Designing a minibinder against a Nitrososphaeria HIT domain protein

Target, a HIT domain protein from Nitrososphaeria: MNSINKCVFCEIVNGNIKARKIYETEHSIAILDAFPLKDGHSLIISKSHKPKIQDLSLIENRDIFDALHLLTEKIEKSMNCSSSLIGIHNGRDAGQEIPHFHIHIIPIAESNEKISIHSLFSKRDTQGSDLDEQWRKISKEIQRN

Starting minibinder: GEEEEFRRRLAEFAEQSPRAYELAREEGLDEEALRVLLRYGARRGPRYFRRQSEESLRIILQVIKAAVENGQSRLLFV

Predicted structure:
């Protein structure tokens, strides 16, 4: 049975919905979030349609976390940030809206206000830049190596 | 009421971001998807959509439409 075309992330993995891909591995793709909480907010999405981290095989988990390790510094650097908030909503009750494993990488610029997962969801952000420019910056940084 | 407020915000969005509004019509966003779009726009402010390319707007709109169709309308909180 082929994959179901009812999950937004499945549609992105299959190419049915266009996304700003920044990286790809055997078991994952990394994209710029269509709705960035901060400039450079990226997602690492499993290619398989499995909702939670424990549903992924060990091989899938290693592949995805290797990608996370590589991409985090590049995404931070592309946005002139030295920090990031990295998070997983692991299941519906933890706030997972799309039941398909993904990791958030959110670059955080230095500021007077401490940033947390909670504060990001409640905060208005009028300063978001052009998504194509964010994509170009991340892609350029990834290509440097 | 709520319906009157929705229509007011939609008209305001169409005035402030006419290209994004026209693209939302072209992509076939229903009322539920438009409500998600307006909530996201309120979070971002009036300049955000004007700043985005047509391609970026279509991606945003297609993701909103797909999220609503899949019962995932709280996508803006992922």
């Amino acid at each position: 049975m082929n994959s179901i075309n009812k999950c937004v992330f499945c549609e992105i993995v299959n190419g049915n919905i266009k996304a700003r891909k920044i990286y790809e591995t055997e078991h994952s793709i990394a994209i710029l979030d269509a709705f960035p909480l901060k400039d450079g907010h990226s997602l690492i999405i499993s290619k398989s349609h499995k909702p939670k981290i424990q549903d992924l095989s060990l091989i899938e988990n290693r592949d995805i976390f290797d990608a996370l390790h590589l991409l985090t510094e590049k995404i931070e650097k592309s946005m002139n940030c030295s920090s990031s908030l990295i998070g997983i909503h692991n299941g519906r009750d933890a706030g997972q809206e799309i039941p398909h494993f993904h990791i958030h990488i959110i670059p955080i610029a230095e500021s007077n206000e401490k940033i947390s997962i909670h504060s990001l969801f409640s905060k208005r952000d009028t300063q978001g830049s052009d998504l194509d420019e964010q994509w170009r910056k991340i892609s350029k940084e990834i290509q440097r190596n | 009421g709520e319906e009157e407020e929705f229509r007011r915000r939609l008209a305001e969005f169409a005035e402030q971001s006419p290209r994004a509004y026209e693209l939302a019509r072209e992509e076939g966003l229903d009322e539920e998807a438009l409500r998600v779009l307006l909530r996201y726009g309120a979070r971002r402010g009036p300049r955000y959509f004007r700043r985005q390319s047509e391609e970026s707007l279509r991606i945003i709109l297609q993701v909103i439409k797909a999220a609503v169709e899949n019962g995932q309308s709280r996508l803006l909180f992922v």

All structures here are computer models, and every effect on binding is predicted from them rather than measured.

What does L75F do to the starting binder, whose L75 in helix 6 rests against target I98? Predicted binding is stronger, and this candidate becomes the parent, the best design so far and the base for further mutations. F75 lies against target E97, while binder R51 trades contact with target S129 for a hydrogen bond to the target T126 backbone. The broader ring may fill this spot better.

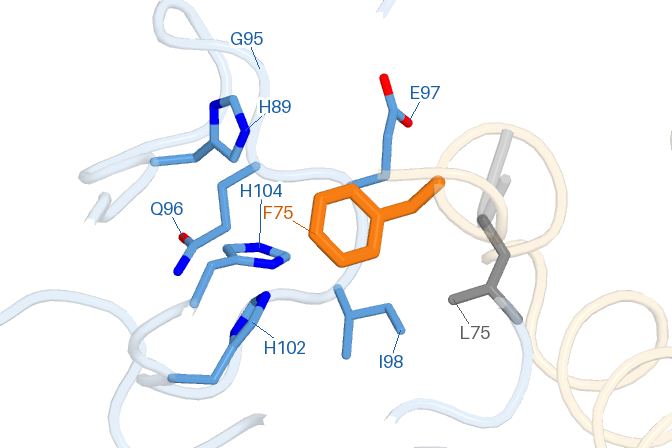
L75F beside target E97 and I98, with the old side chain gray, the new one orange and target residues blue. Throughout, dashed lines are the polar contacts of just the one model drawn; only those that persist from model to model count as bonds in the text.

How do S56E, I59V and V63W fare together in helix 5? S56 hydrogen-bonds to target R20 and D132 and touches target L131, I59 meets target K18, and V63 meets target F35. Predicted affinity is far lower, so the parent stays. No reliable bound structure emerges; crowding by tryptophan or repulsion between glutamate and target D132 is plausible but unproven.

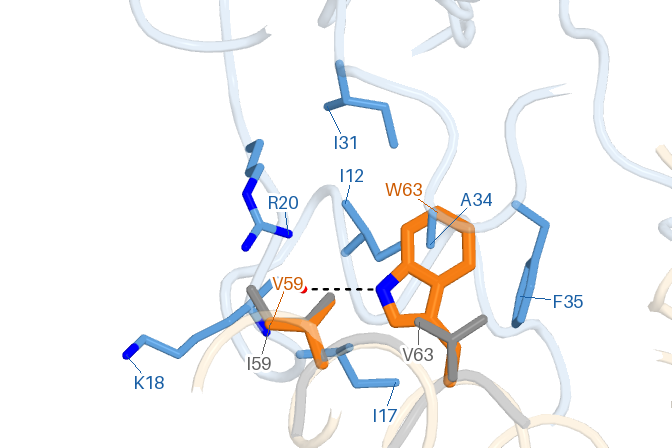
V63W and I59V near target K18, R20 and F35.

What follows from A42P, R44K and I64L? In helix 3, the A42 backbone hydrogen-bonds to target R124, while R44 bonds to the backbone of target P36 and D125 and forms a salt bridge with the latter. I64, in helix 5, touches target F35. Predicted binding is about the same, and none is kept. P42 loses its contact, K44 retains only the P36 bond and L64 grazes F35, but new contacts from binder E55 and I59 to target R20 may compensate.

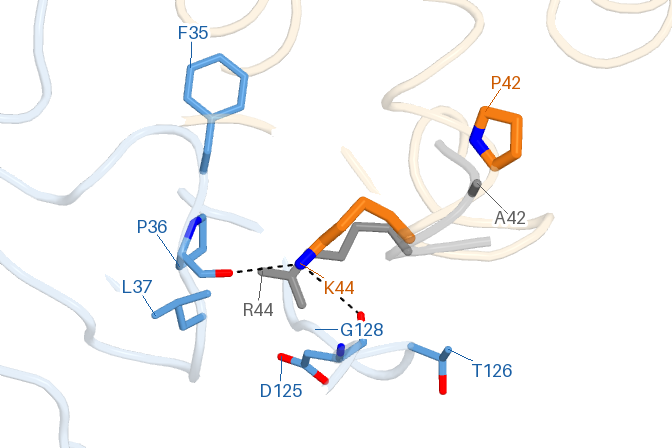
R44K and A42P near target P36 and D125.

How does R44G, which removes the side chain reaching target P36 and D125, compare? It performs about as well in silico, and the parent is retained. G44 makes no lasting contact, but binder Y48 gains contacts with target A34, P36 and T126. That rearrangement may be why the arginine is dispensable here.

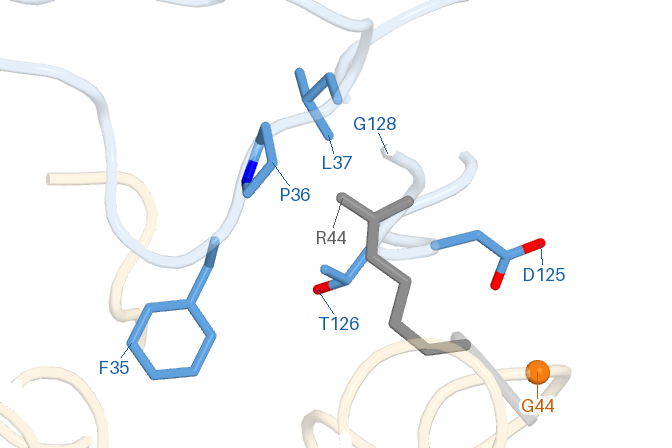
R44G near target P36, D125 and T126.

What happens with I59V alone, shortening the side chain beside target K18? Predicted affinity is lower, and the mutation is dropped. The model cannot place the binder with confidence, so the cause is uncertain, though valine's shorter reach and modest helix propensity could matter.

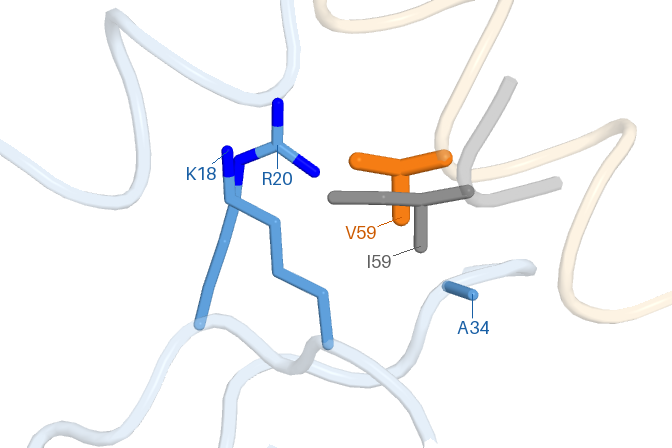
I59V near target K18, R20 and A34.

What is the effect of L76I, at a helix 6 residue touching target F35? The candidate outperforms the parent in silico and replaces it. I76 keeps that contact, binder F75 joins it, and binder R74 forms a salt bridge with target E97 and is no longer near the like-charged target R92. The different branching may seat the helix more favorably.

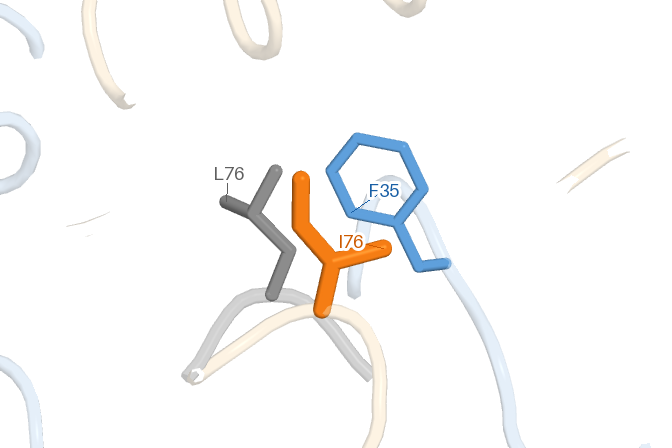
L76I beside target F35.

How does N70F fare, where the helix 5 asparagine touches target K6 and C7? Predicted binding is stronger, and F70 is carried forward. The ring keeps both neighbors and also reaches target S3, V8 and E11, probably covering more of this N-terminal patch than the small amide can.

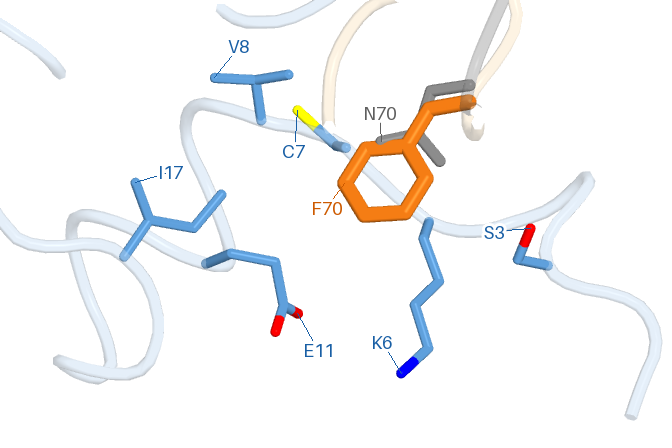
N70F among target S3, K6, C7, V8 and E11.

What do R44W, E55G and F77Y do together? R44 bonds to the target P36 and D125 backbone, E55 in helix 5 pairs with target K18, and F77 in helix 6 has no regular partner. The candidate underperforms badly in silico and is discarded. W44 lies against target F35, which binder I76 leaves, and neither G55 nor Y77 holds a contact. The lost salt bridge and glycine's flexibility may both contribute.

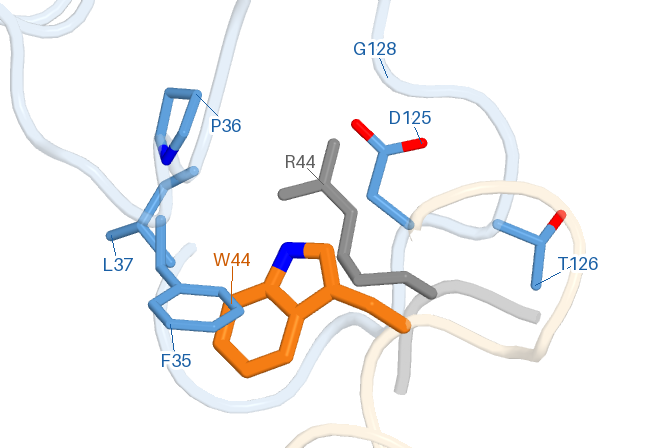
R44W near target F35, P36 and D125.

What comes of Y48F, which removes the hydroxyl from a helix 4 ring resting on target G128? Predicted binding is weaker, so Y48 stays. F48 touches target G128 and L131, while binder F75 loses target F35. That distant loss may matter, but the local contacts do not explain the result.

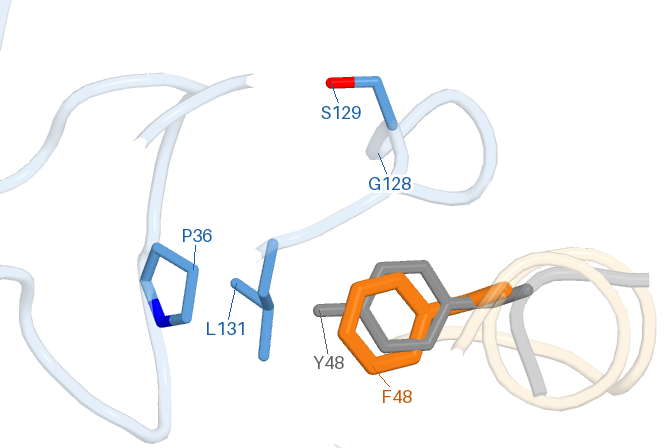
Y48F near target G128 and L131.

How do Y40A, A42I and I76L compare with the parent? Y40, in helix 3, and I76 both touch target F35, and the A42 backbone bonds to target R124. Predicted affinity falls sharply, and all are rejected. A40 still meets F35, but I42 only brushes R124, and L76 leaves F35, as does binder V63. Poorer enclosure of that ring is a possible cause, and I76L undoes an earlier gain.

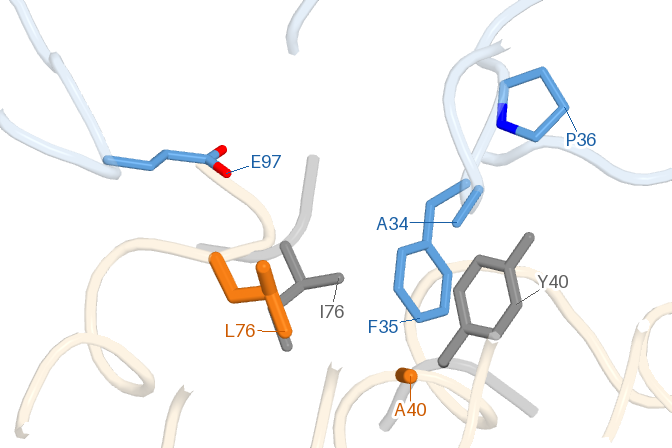
Y40A and I76L near target F35 and E97.

What does A42P do by itself at the backbone link to target R124? It underperforms in silico and is not kept. P42 only skims R124, and binder V63 and F75 lose target F35. Proline lacks a backbone NH and may distort helix 3; accompanying mutations or a different parent may have masked that cost earlier.

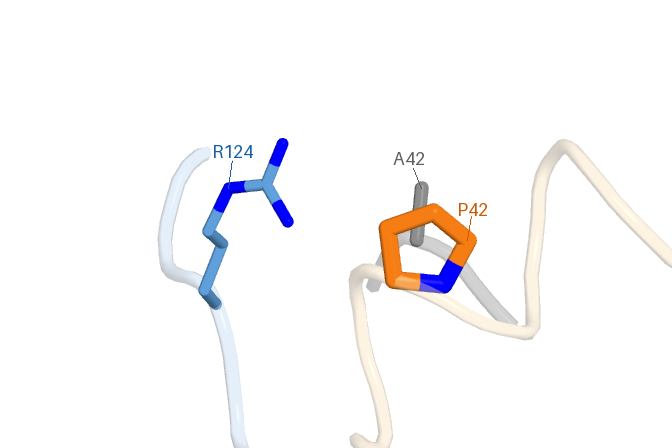
A42P beside target R124.

What results from R51K, E55V and G71P? R51, in helix 4, bonds to the backbone of target T126 and G128, E55 pairs with target K18, and loop residue G71 grazes target E97. Predicted binding is much weaker, leaving the parent in place. The modelled pose is unreliable, so lost polar contacts and a strained loop are only possibilities.

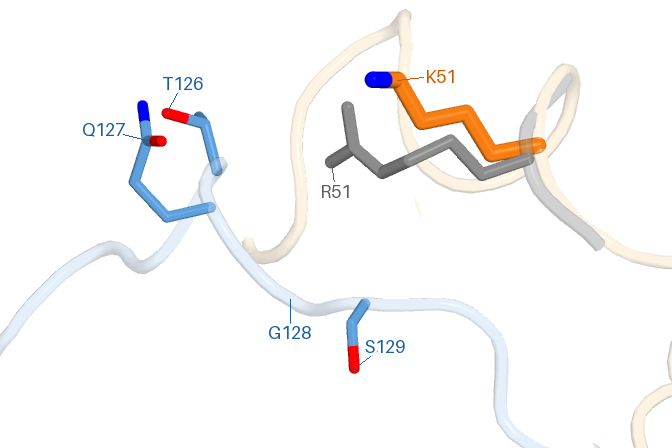
R51K, with the candidate laid onto the parent's pose, near target T126 and G128.

How does R44Y fare in place of the arginine bonded to the target P36 and D125 backbone? Predicted affinity is lower, and R44 remains. Y44 touches target F35 and P36 and bonds to their backbone, but binder F75 and I76 lose F35. Since glycine is tolerated here, intrusion by the ring is a likelier cause than loss of arginine.

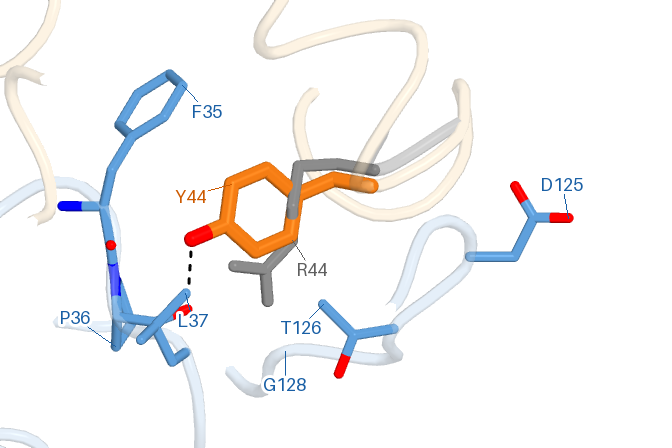
R44Y near target F35, P36 and D125.

What happens when E55L replaces the salt-bridge partner of target K18? Predicted binding weakens, and the glutamate is retained. L55 touches target K18 and R20 but cannot balance their charge, which suggests that an acid suits this basic patch better.

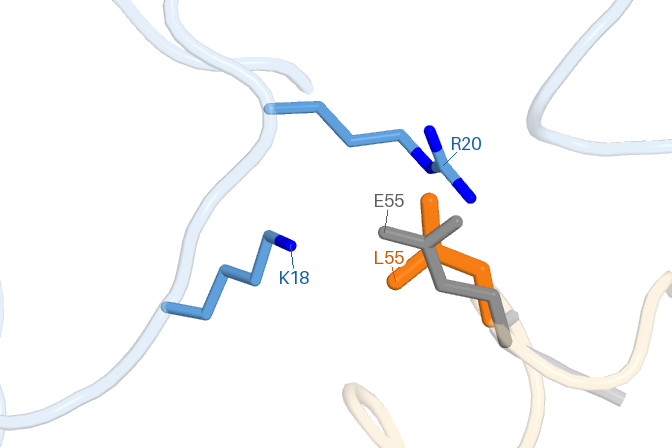
E55L beside target K18 and R20.

What is the joint effect of R44K, Y48F, V63I and V78Q? R44 bonds to the target P36 and D125 backbone, Y48 meets target G128, V63 meets target F35, and the terminal V78 brushes target F121. The candidate outperforms the parent in silico, and all four are adopted. K44 keeps the P36 bond and forms a salt bridge with D125, F48 stays on G128, I63 adds target I17, and Q78 bonds to the target G95 backbone. The added contacts may outweigh the cost Y48F showed alone, or its new neighbors may remove that cost.

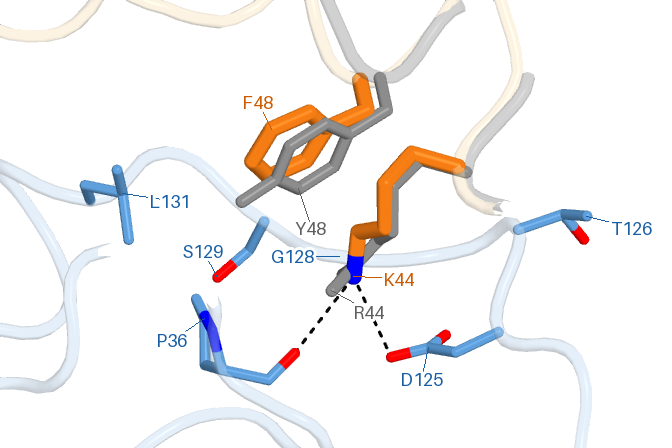
R44K and Y48F near target P36, D125 and G128.

How do L38A, R39E and I60M fare? L38 and R39, in helix 3, have no persistent target contact, while I60 in helix 5 touches target F35 and L131. Predicted affinity rises, making this the parent. A38 and E39 remain unengaged, and M60 retains only F35. Binder A42 and K44 gain hydrogen bonds to target R124 and D125, and binder F48 reaches target P36. A subtle repositioning may be responsible, but no single mutation can be credited.

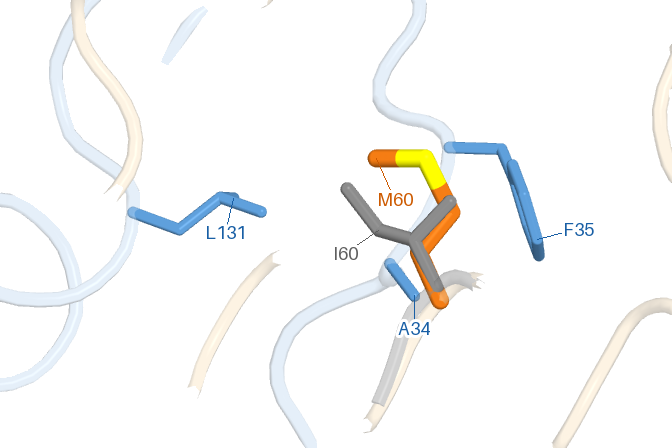
I60M near target A34, F35 and L131.

What do F49L, I59E and A66V bring? F49, in helix 4, has no stable target partner; in helix 5, I59 lies against target K18 and R20, and A66 grazes target V8 and I17. Predicted binding is stronger, and all three carry forward. L49 stays uninvolved, E59 forms salt bridges with K18 and R20, and V66 settles against I17. Charge pairing and fuller nonpolar contact are both plausible contributors.

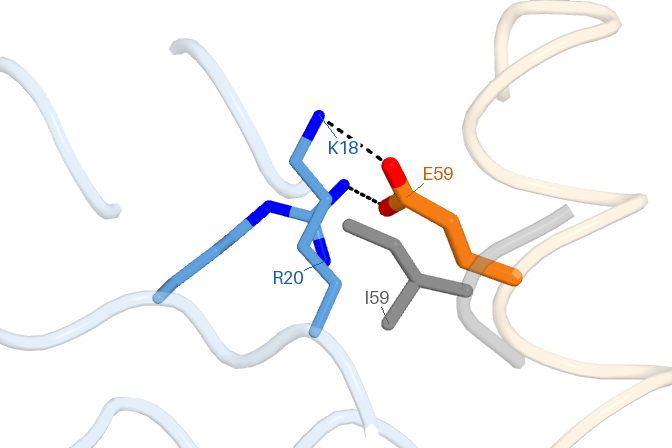
I59E beside target K18 and R20.

What does F70Y do to the ring lying against target K6, C7, V8 and E11? Predicted affinity is essentially unchanged, so F70 stays. Y70 keeps those contacts and hydrogen-bonds to E11, a gain that may merely repay the hydroxyl's lost bonds to water.

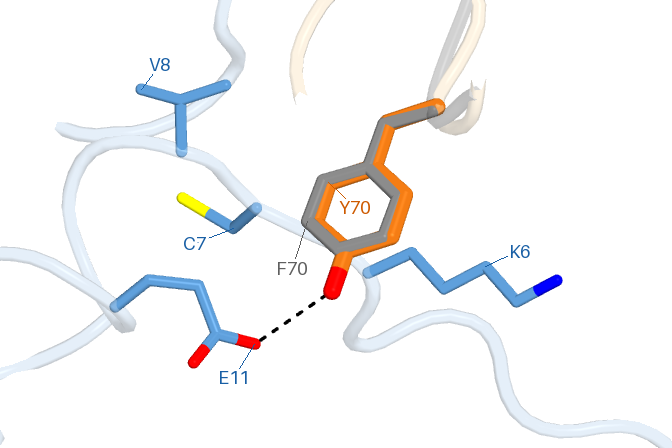
F70Y among target K6, C7, V8 and E11.

How does F48Y fare, now that F48 touches target P36, G128 and L131? Predicted binding is far weaker, and the parent is kept. Y48 retains only G128, and binder E59 loses its salt bridge to target K18. The hydroxyl may fit poorly in this arrangement. Because tyrosine is favored in an earlier parent, the preference appears to depend on surrounding residues.

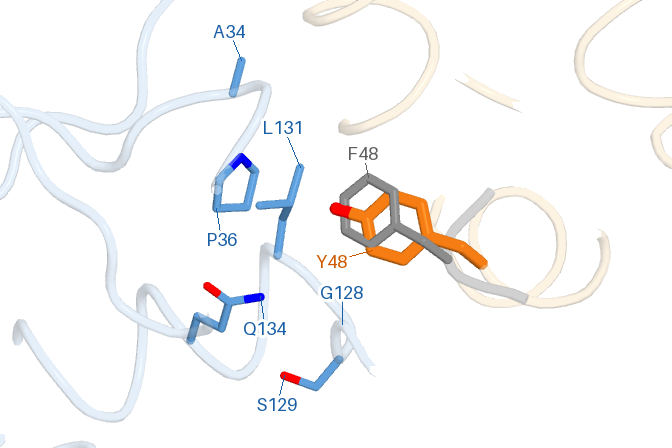
F48Y near target P36, G128 and L131.

The best design overall is the candidate that adds F49L, I59E and A66V. Its predicted binding is far stronger than that of the start, and its interface is modelled with confidence.

Its sequence: GEEEEFRRRLAEFAEQSPRAYELAREEGLDEEALRVLAEYGARKGPRFLRRQSEESLREMLQIIKVAVEFGQSRFIFQ

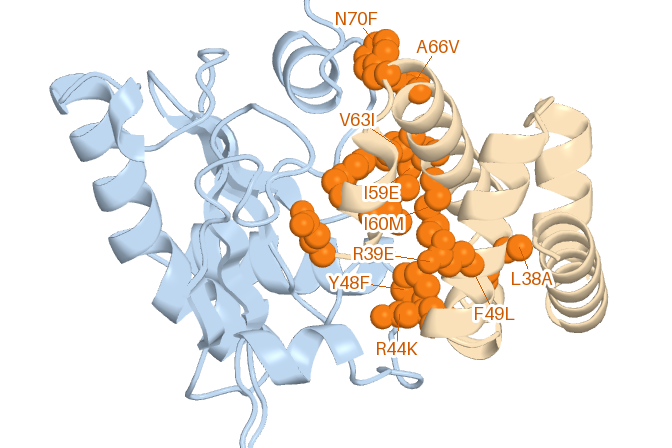
The final complex, with the target pale blue, the binder pale orange and side chains that differ from the start as orange spheres.

The predictions favor a binder that surrounds target F35 with largely nonpolar side chains, here Y40, M60, I63, I64 and I76, with I63 and V66 covering target I17. They favor aromatic rings at binder position 70, against target K6, C7, V8 and E11, and at 75, which ends up against target V8, F9 and I98. Target K18 and R20 appear to want acidic partners, supplied by E55 and E59, although E59 is never tested alone.

Binder A42, K44, R51 and Q52 hydrogen-bond to target P36 and the loop running from target R124 to L131, and binder Q78 reaches the target G95 backbone. Position 48 suits phenylalanine in the final setting, while 44 tolerates lysine, arginine or, in an early parent, glycine. The predictions argue against aromatic bulk at 44, proline at 42, loss of the acid at 55, valine at 59 and a return to leucine at 76.